Scientist: The target is a thermonuclease family protein from an Omnitrophica bacterium: MTQTQRNTTLTLLLLTAAIVGALVERTPSPSSQIPTDQALSGTVLTVADGDTMTLRVDGQKVKVRLQGIDCPERQQAYGQEAGDFIREQVQGEQVEVRKLGVDQYDRVLGEVFLNGENLNKELLREGLAWWYEKHARDRTDYRDLQDEAKREGRGLWSDPDAIPPWEFRWKERE

The starting antibody Fv is: VH: QVQLVQSGAEVKKPGASVKVSCKASGYTFTDSFINWVRQAPGQGLEWMGEIVPQDAEAYYDEKFQGRVTMTRDTSISTAYMELSRLRSDDTAVYYCAREDGESLGGFDYWGQGTTVTVSS VL: DIQMTQSPSFLSASVGDRVTITCRASQSIDNNLAWYQQKPEKAPKRLIYKTSNLASGVPSRFSGSGSGTEFTLTISSLQPEDFATYYCQQHPGIPITFGQGTKLEIK

Folding the sequences together gives this model.
Amino acid sequence: MTQTQRNTTLTLLLLTAAIVGALVERTPSPSSQIPTDQALSGTVLTVADGDTMTLRVDGQKVKVRLQGIDCPERQQAYGQEAGDFIREQVQGEQVEVRKLGVDQYDRVLGEVFLNGENLNKELLREGLAWWYEKHARDRTDYRDLQDEAKREGRGLWSDPDAIPPWEFRWKERE
Amino acid sequence: QVQLVQSGAEVKKPGASVKVSCKASGYTFTDSFINWVRQAPGQGLEWMGEIVPQDAEAYYDEKFQGRVTMTRDTSISTAYMELSRLRSDDTAVYYCAREDGESLGGFDYWGQGTTVTVSS
Amino acid sequence: DIQMTQSPSFLSASVGDRVTITCRASQSIDNNLAWYQQKPEKAPKRLIYKTSNLASGVPSRFSGSGSGTEFTLTISSLQPEDFATYYCQQHPGIPITFGQGTKLEIK
């Protein structure tokens, strides 16, 4: 009973979103998208930047970090654009996360999917993130997407002097 | 230098409404949730609800259903809480508080509080 | 809803004492527990988050422990400025709930 108002408010919001989603039935294939034992699903509450968001999962807030990539910092060229790209797509939407781990700050590390589309890869493809080789050496698919974005001069790759966010952060400490 | 500055004290009669403002500075307003908590004289802390400034979605405690509305204006980084059909037991200090977006570990910054007195 | 129950409601102790305040949740909240200090006529101040992490600027004599349903706040050597009311809070699940408070008086 004490939960009813909060559930009613949350339910009403979910019903409006669910009606839109019901026009296209999506049943994730376990073999083609996210392994069942590593999956979580939630509504996007905030997008802090291109590689960090907060979801509501079963009534709890869960911070998610997009694994294997690094978006430009907010004060860095293309940082705002990376955040806007993700936010415009996922704000208020239900996403699925392939959980790959949890870091020391209790962020879920993973790949984030909107309607089956891998957003980690979309950021790379659009030149809005760097492949973070140090943490994702095995992801040659990420490398290839980054290389394609470089060849096409997309986003941050339109600047021949672009520096990666980890170098930007290091220089900021000086 | 995160700061939450609330509007001044209010004296209201039963049946009226009150709208308390909370102006945020020192951070990107849309990155964090704003919560409202009240405290009646000599009593503990009572959570009223939260608002997601990014999209204005709000979540209320059942106790306040139908009487509370939480809103925000992102152009001036300000959150609002309006409580209607006031009763004498709504006399309290009303706080806004920012949820720690880094840790999701509770409320790291609080406004100074707004005293609302409801009396005939 | 998750009920948070603190004990004791009142505690009187001397400067230098070790003080322990207990908080119990009506169901498991994992490590999702924060502690606040509130002095008269002031807003609460966060001391501990996620059970055991010390908030910035909080003296190291404050510590938190526990998990699941049972949590403690410990002050290892009580100082005169520790006179206050202490609250536990479960977070970030809605509805967010607080314990009823523990008033600590310094002898």

Colleague: All structures and outcomes here are computed from models of the interface, not measured.

Scientist: Numbering each chain sequentially, with H: and L: marking the antibody's heavy and light chains, what does the swap H:p.Glu50Asp do?

Colleague: H:Glu50, in CDR-H2, forms salt bridges with target Arg56 and Lys61. With aspartate, predicted affinity is lower, and no reliable binding arrangement emerges. The charge is unchanged, so the shorter side chain probably lacks the necessary reach.

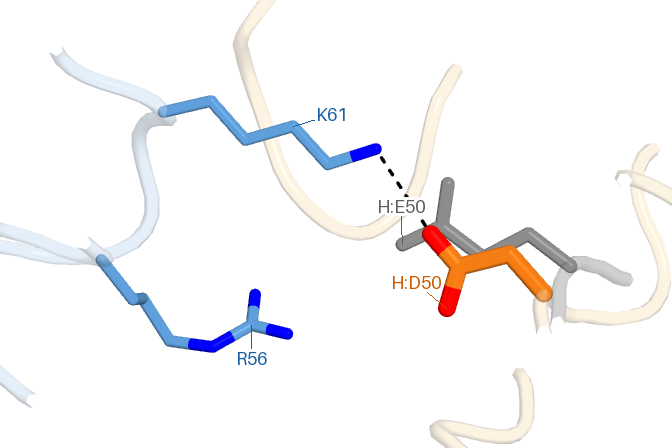
H:p.Glu50Asp is shown with the old side chain gray, the new one orange, and target Arg56 and Lys61 blue. In every panel, a dashed line is a polar contact in that particular model; some don't hold up in repeat predictions, and the text doesn't count them.

Scientist: What about H:p.Tyr59His, in the same loop?

Colleague: H:Tyr59 only grazes target Leu45 and Arg56. The swap is predicted to be tolerated, without benefit, and is not kept. Histidine still brushes Arg56, and such marginal contact may leave little to lose.

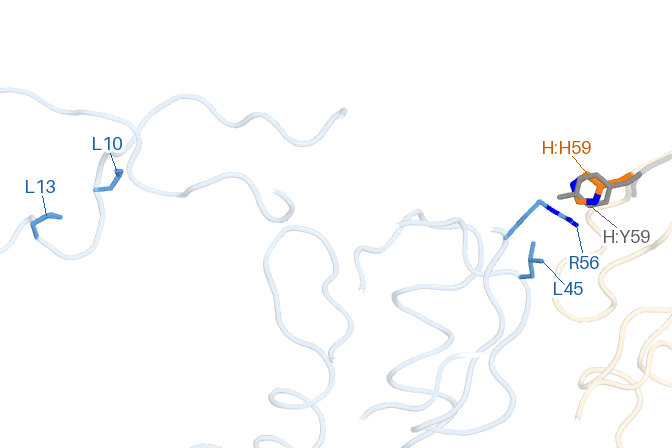
H:p.Tyr59His appears with target Leu10, Leu13, Leu45 and Arg56.

Scientist: And H:p.Phe33Asp together with H:p.Gln54Val?

Colleague: H:Phe33, in CDR-H1, rests against target Leu45, Thr46 and Lys61, while H:Gln54, in CDR-H2, meets target Arg87 and Gln91. This variant is a far poorer predicted binder and cannot be placed with confidence. Trading an aromatic ring for a small acid could undo hydrophobic packing, and valine lacks glutamine's length and polarity. Either swap could be responsible.

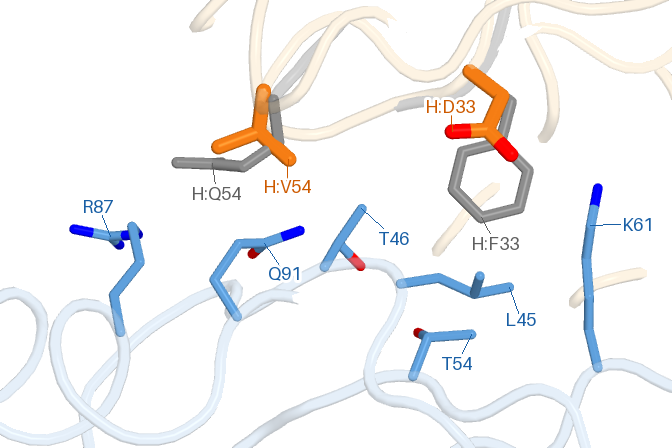
H:p.Phe33Asp and H:p.Gln54Val are laid onto the earlier design's pose, with target residues including Leu45, Thr46, Lys61, Arg87 and Gln91.

Scientist: How does H:p.Leu104Gln fare with L:p.Pro95Arg?

Colleague: H:Leu104, in CDR-H3, lies against target Thr54, Lys61 and Val62. L:Pro95, in CDR-L3, has no consistent target contact. Predicted affinity is much lower, and the new contacts are uncertain. Glutamine may put a polar group where a nonpolar one fits, or losing proline may loosen CDR-L3.

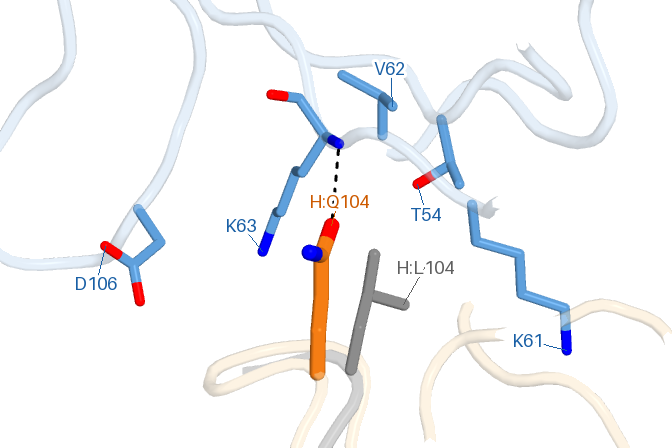
H:p.Leu104Gln is shown with target Thr54, Lys61, Val62, Lys63 and Asp106.

Scientist: What happens with H:p.Phe33Tyr and H:p.Glu99Asn?

Colleague: H:Phe33 touches target Leu45, Thr46 and Lys61, and H:Glu99, in CDR-H3, lies along that same lysine and forms a salt bridge with it. The pair is predicted to be severely damaging, leaving no dependable pose. Asparagine removes a charge partner for the lysine, and tyrosine's hydroxyl might crowd the site, but their effects cannot be separated.

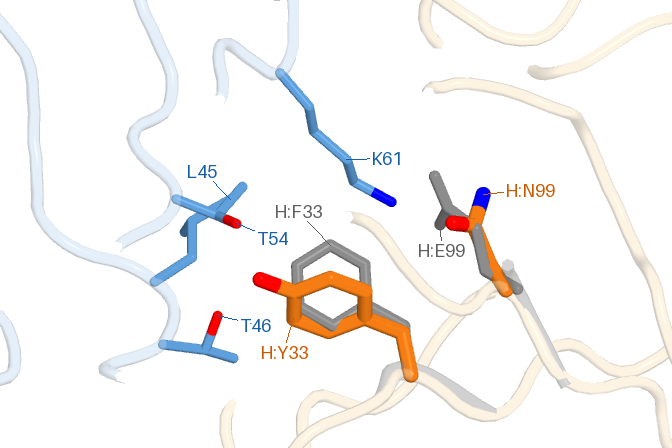
H:p.Phe33Tyr and H:p.Glu99Asn are laid onto the earlier design's pose beside target Leu45, Thr46, Thr54 and Lys61.

Scientist: What about H:p.Glu50Trp?

Colleague: This replaces the glutamate paired with target Arg56 and Lys61. The variant underperforms in silico, and its placement is unresolved. Since a bulky neutral ring and a shorter acid both fall behind, the position seems to need glutamate's combination of charge and length.

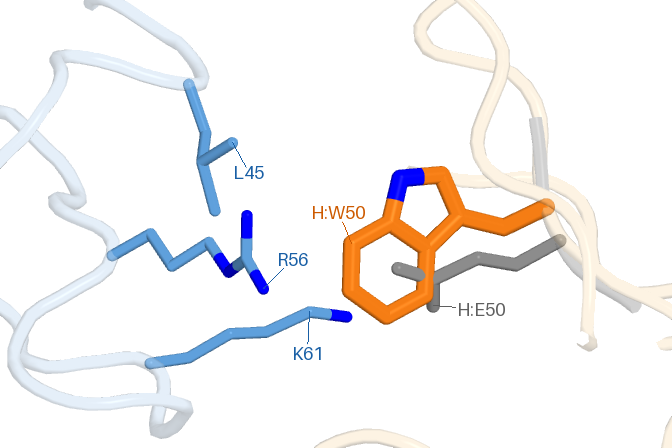
H:p.Glu50Trp appears with target Leu45, Arg56 and Lys61.

Scientist: On the light chain, what does L:p.Ile94Ser do?

Colleague: L:Ile94, in CDR-L3, leans on target Arg56. Predicted affinity is about the same, so the start remains the working design. Serine only skims target Arg56 and Gly59. Elsewhere, H:Val52 settles against target Leu45, and H:Thr28 loses its hydrogen bond to target Arg74. These gains and losses may cancel.

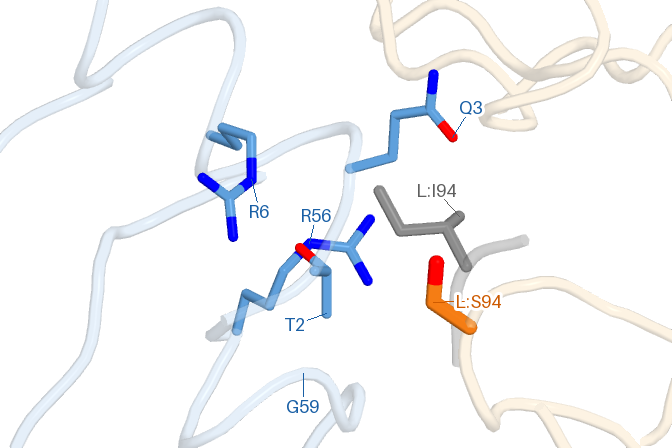
L:p.Ile94Ser is shown with target Thr2, Gln3, Arg6, Arg56 and Gly59.

Scientist: And H:p.Val52Phe?

Colleague: H:Val52, in CDR-H2, makes only glancing contact with target Leu45 and Thr46. The variant is predicted to bind far more weakly, with no trustworthy pose. Light contact need not mean spare room, and the ring is probably too large for this space.

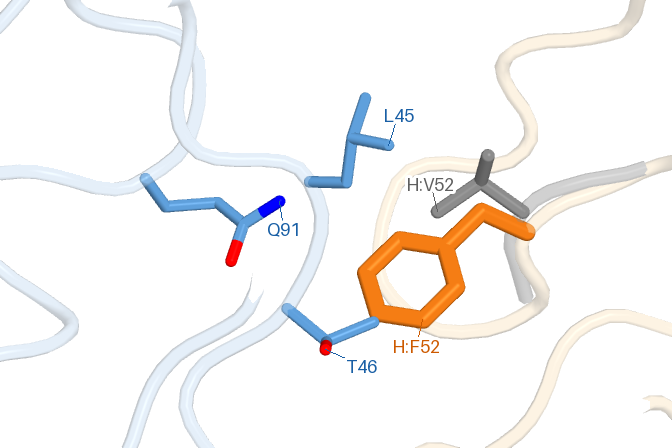
H:p.Val52Phe is laid onto the earlier design's pose beside target Leu45, Thr46 and Gln91.

Scientist: How about H:p.Gly101Val?

Colleague: H:Gly101, in CDR-H3, hydrogen-bonds through its backbone to target Lys63. Predicted affinity is higher, and this variant becomes the working design. Valine keeps that bond, while H:Val52 and H:Tyr59 now press against target Leu45 and H:Thr28 loses its hydrogen bond to target Arg74. The benefit may be indirect, since valine restricts a backbone that glycine leaves flexible.

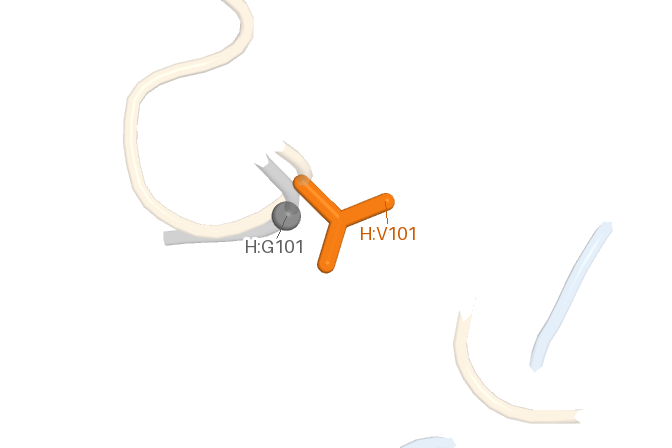
H:p.Gly101Val is shown with no target residue close enough to draw.

Scientist: What do H:p.Asp31Tyr and L:p.Ile94Asp do together?

Colleague: H:Asp31, in CDR-H1, forms a salt bridge with target Arg74. In the working design, L:Ile94 contacts target Arg56 and Gly59, with a backbone-to-backbone hydrogen bond to the glycine. The variant performs about equally in silico and is set aside. H:Tyr31 lies against Arg74, perhaps compensating for the lost salt bridge, while L:Asp94 retains only the packing against Gly59.

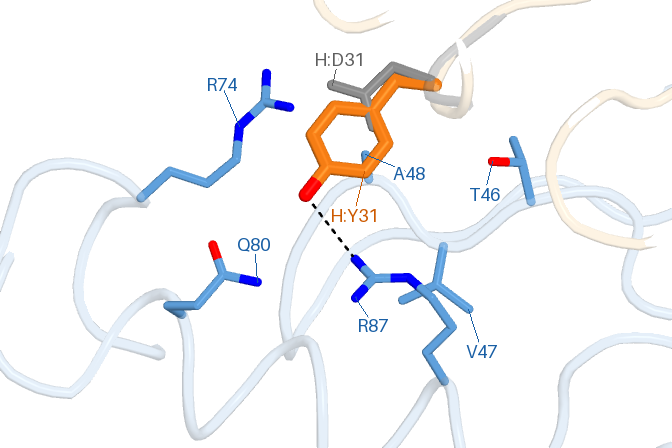
H:p.Asp31Tyr is shown with the old binder laid onto the new pose, among target residues including Arg74, Gln80 and Arg87.

Scientist: And H:p.Asp55Ser?

Colleague: H:Asp55, in CDR-H2, touches target Gln91 and hydrogen-bonds to it. The swap is predicted to be advantageous and joins the working design. Serine stays against Gln91 without that bond, and H:Gln54 gains contact with target Thr46. Meanwhile, H:Glu99 loses its packing against target Lys61, and H:Val101 its backbone bond to target Lys63. These contacts do not readily explain the gain, though a neutral serine may be easier to bury than an acid.

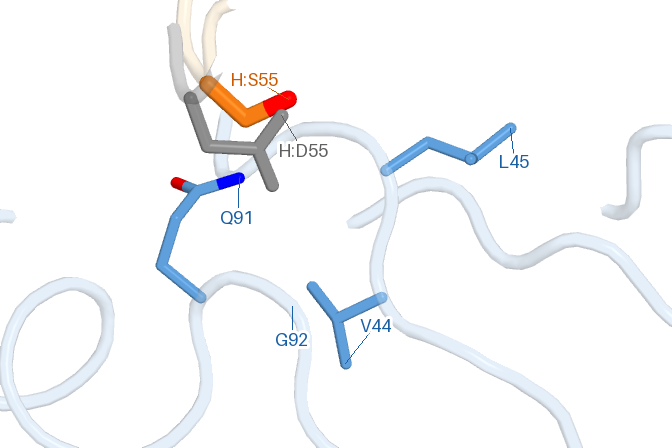
H:p.Asp55Ser appears with target Val44, Leu45, Gln91 and Gly92.

Scientist: What about L:p.Pro92Phe with L:p.Gly93Lys?

Colleague: In CDR-L3, L:Pro92 rests on target Lys61, and L:Gly93 scarcely reaches target Gly59 and Gln60. This variant is predicted to bind much more tightly, so both swaps are carried forward. L:Phe92 lies against Gln60, while L:Lys93 runs along Gly59 and Gln60 and hydrogen-bonds to the backbone of target Asp58. H:Gln54 also gains a hydrogen bond to target Arg87. The larger side chains probably cover this stretch of the target more fully, though neither can take the credit alone.

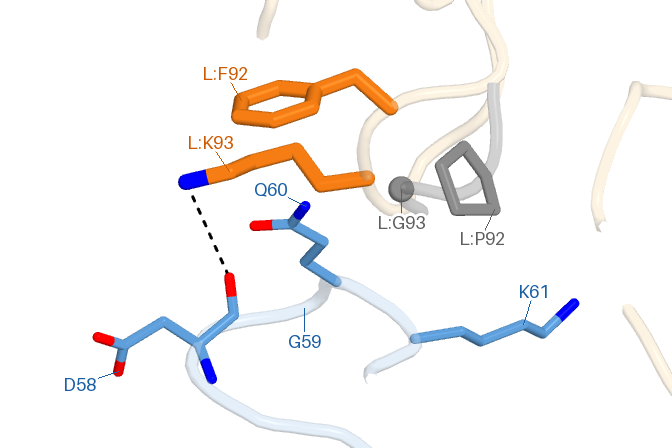
L:p.Pro92Phe and L:p.Gly93Lys are shown with target Asp58, Gly59, Gln60 and Lys61.

Scientist: How does H:p.Phe33Gln fare with L:p.Phe92Leu?

Colleague: H:Phe33 covers target Leu45, Thr46 and Lys61, and L:Phe92 meets target Gln60. The result is a poorer predicted binder, so both phenylalanines stay. L:Leu92 still touches Gln60. H:Gln33 contacts and hydrogen-bonds to Lys61 but leaves Leu45 and Thr46.

Elsewhere, H:Glu99 regains its packing and H:Val101 its backbone bond, but H:Gln54 loses hydrogen bonds to target Arg87 and Gln91, and H:Glu102 loses a salt bridge with target Lys63. Lost aromatic packing at H:Phe33 is a plausible cause, although no variant isolates it.

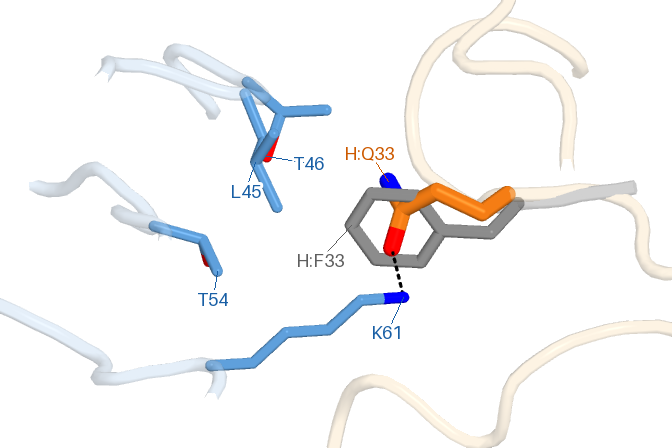
H:p.Phe33Gln appears with target Leu45, Thr46, Thr54 and Lys61.

Scientist: What does H:p.Ala58Thr do?

Colleague: H:Ala58, in CDR-H2, makes no lasting contact with the target. Predicted affinity is essentially unchanged, and alanine stays. Threonine does not engage the target either, which probably explains the indifference.

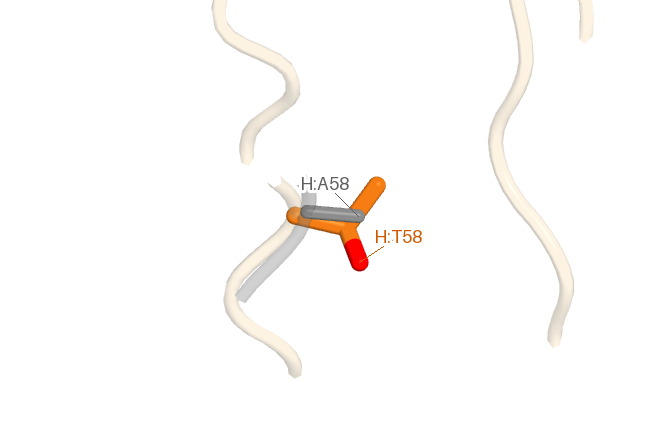
H:p.Ala58Thr is shown with no target residue near enough to include.

Scientist: How about H:p.Phe107Tyr?

Colleague: H:Phe107, in CDR-H3, has no regular partner on the target. The swap is predicted to be neutral, so the working design stands. Tyrosine finds no partner either. H:Gln54 loses its packing against target Val47 and its hydrogen bond to target Arg87, apparently at little cost.

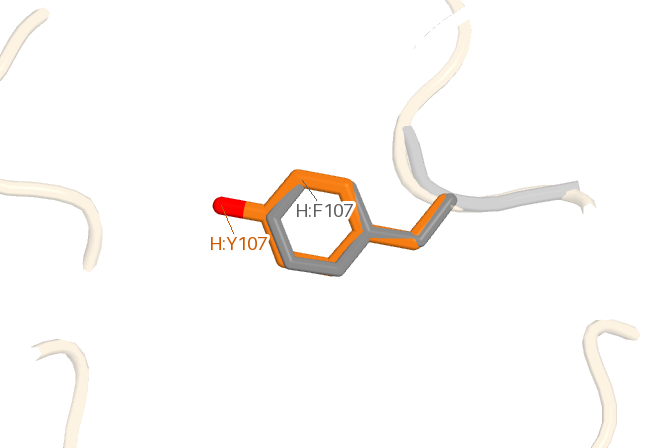
H:p.Phe107Tyr appears with no target residue within drawing range.

Scientist: Which design comes out best overall?

Colleague: The one carrying H:p.Gly101Val, H:p.Asp55Ser, L:p.Pro92Phe and L:p.Gly93Lys. It is a far better predicted binder than the start, with a confidently modelled interface. Its sequence is: VH: QVQLVQSGAEVKKPGASVKVSCKASGYTFTDSFINWVRQAPGQGLEWMGEIVPQSAEAYYDEKFQGRVTMTRDTSISTAYMELSRLRSDDTAVYYCAREDVESLGGFDYWGQGTTVTVSS VL: DIQMTQSPSFLSASVGDRVTITCRASQSIDNNLAWYQQKPEKAPKRLIYKTSNLASGVPSRFSGSGSGTEFTLTISSLQPEDFATYYCQQHFKIPITFGQGTKLEIK

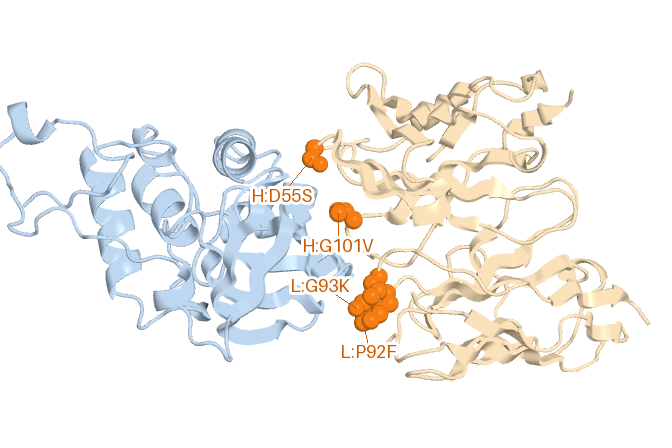
The final complex shows the target in pale blue and the binder in pale orange, with side chains that differ from the start as orange spheres.

Scientist: So what does this target want from a binder?

Colleague: The predictions favor acids facing its basic residues: H:Glu50 at target Arg56 and Lys61, H:Glu99 at Lys61, and H:Glu102 at Lys63. Around them, they favor nonpolar packing, with H:Phe33 and a compact H:Val52 on target Leu45, and H:Leu104 along those lysines. H:Gln54 supplies hydrogen bonds to target Arg87, Gln91 and the Val47 backbone. Of these antibody positions, only H:Glu50 and H:Val52 are tested singly.

They also favor a small, neutral H:Ser55 beside target Gln91, H:Val101 over glycine, and the larger L:Phe92 and L:Lys93 together against target Asp58 to Gln60. H:Asp31 and L:Ile94 appear more forgiving. The predictions argue against shortening H:Glu50 or making it aromatic, against a bulky ring in place of H:Val52, and against combinations that replace H:Phe33, neutralize H:Glu99 or make H:Leu104 polar.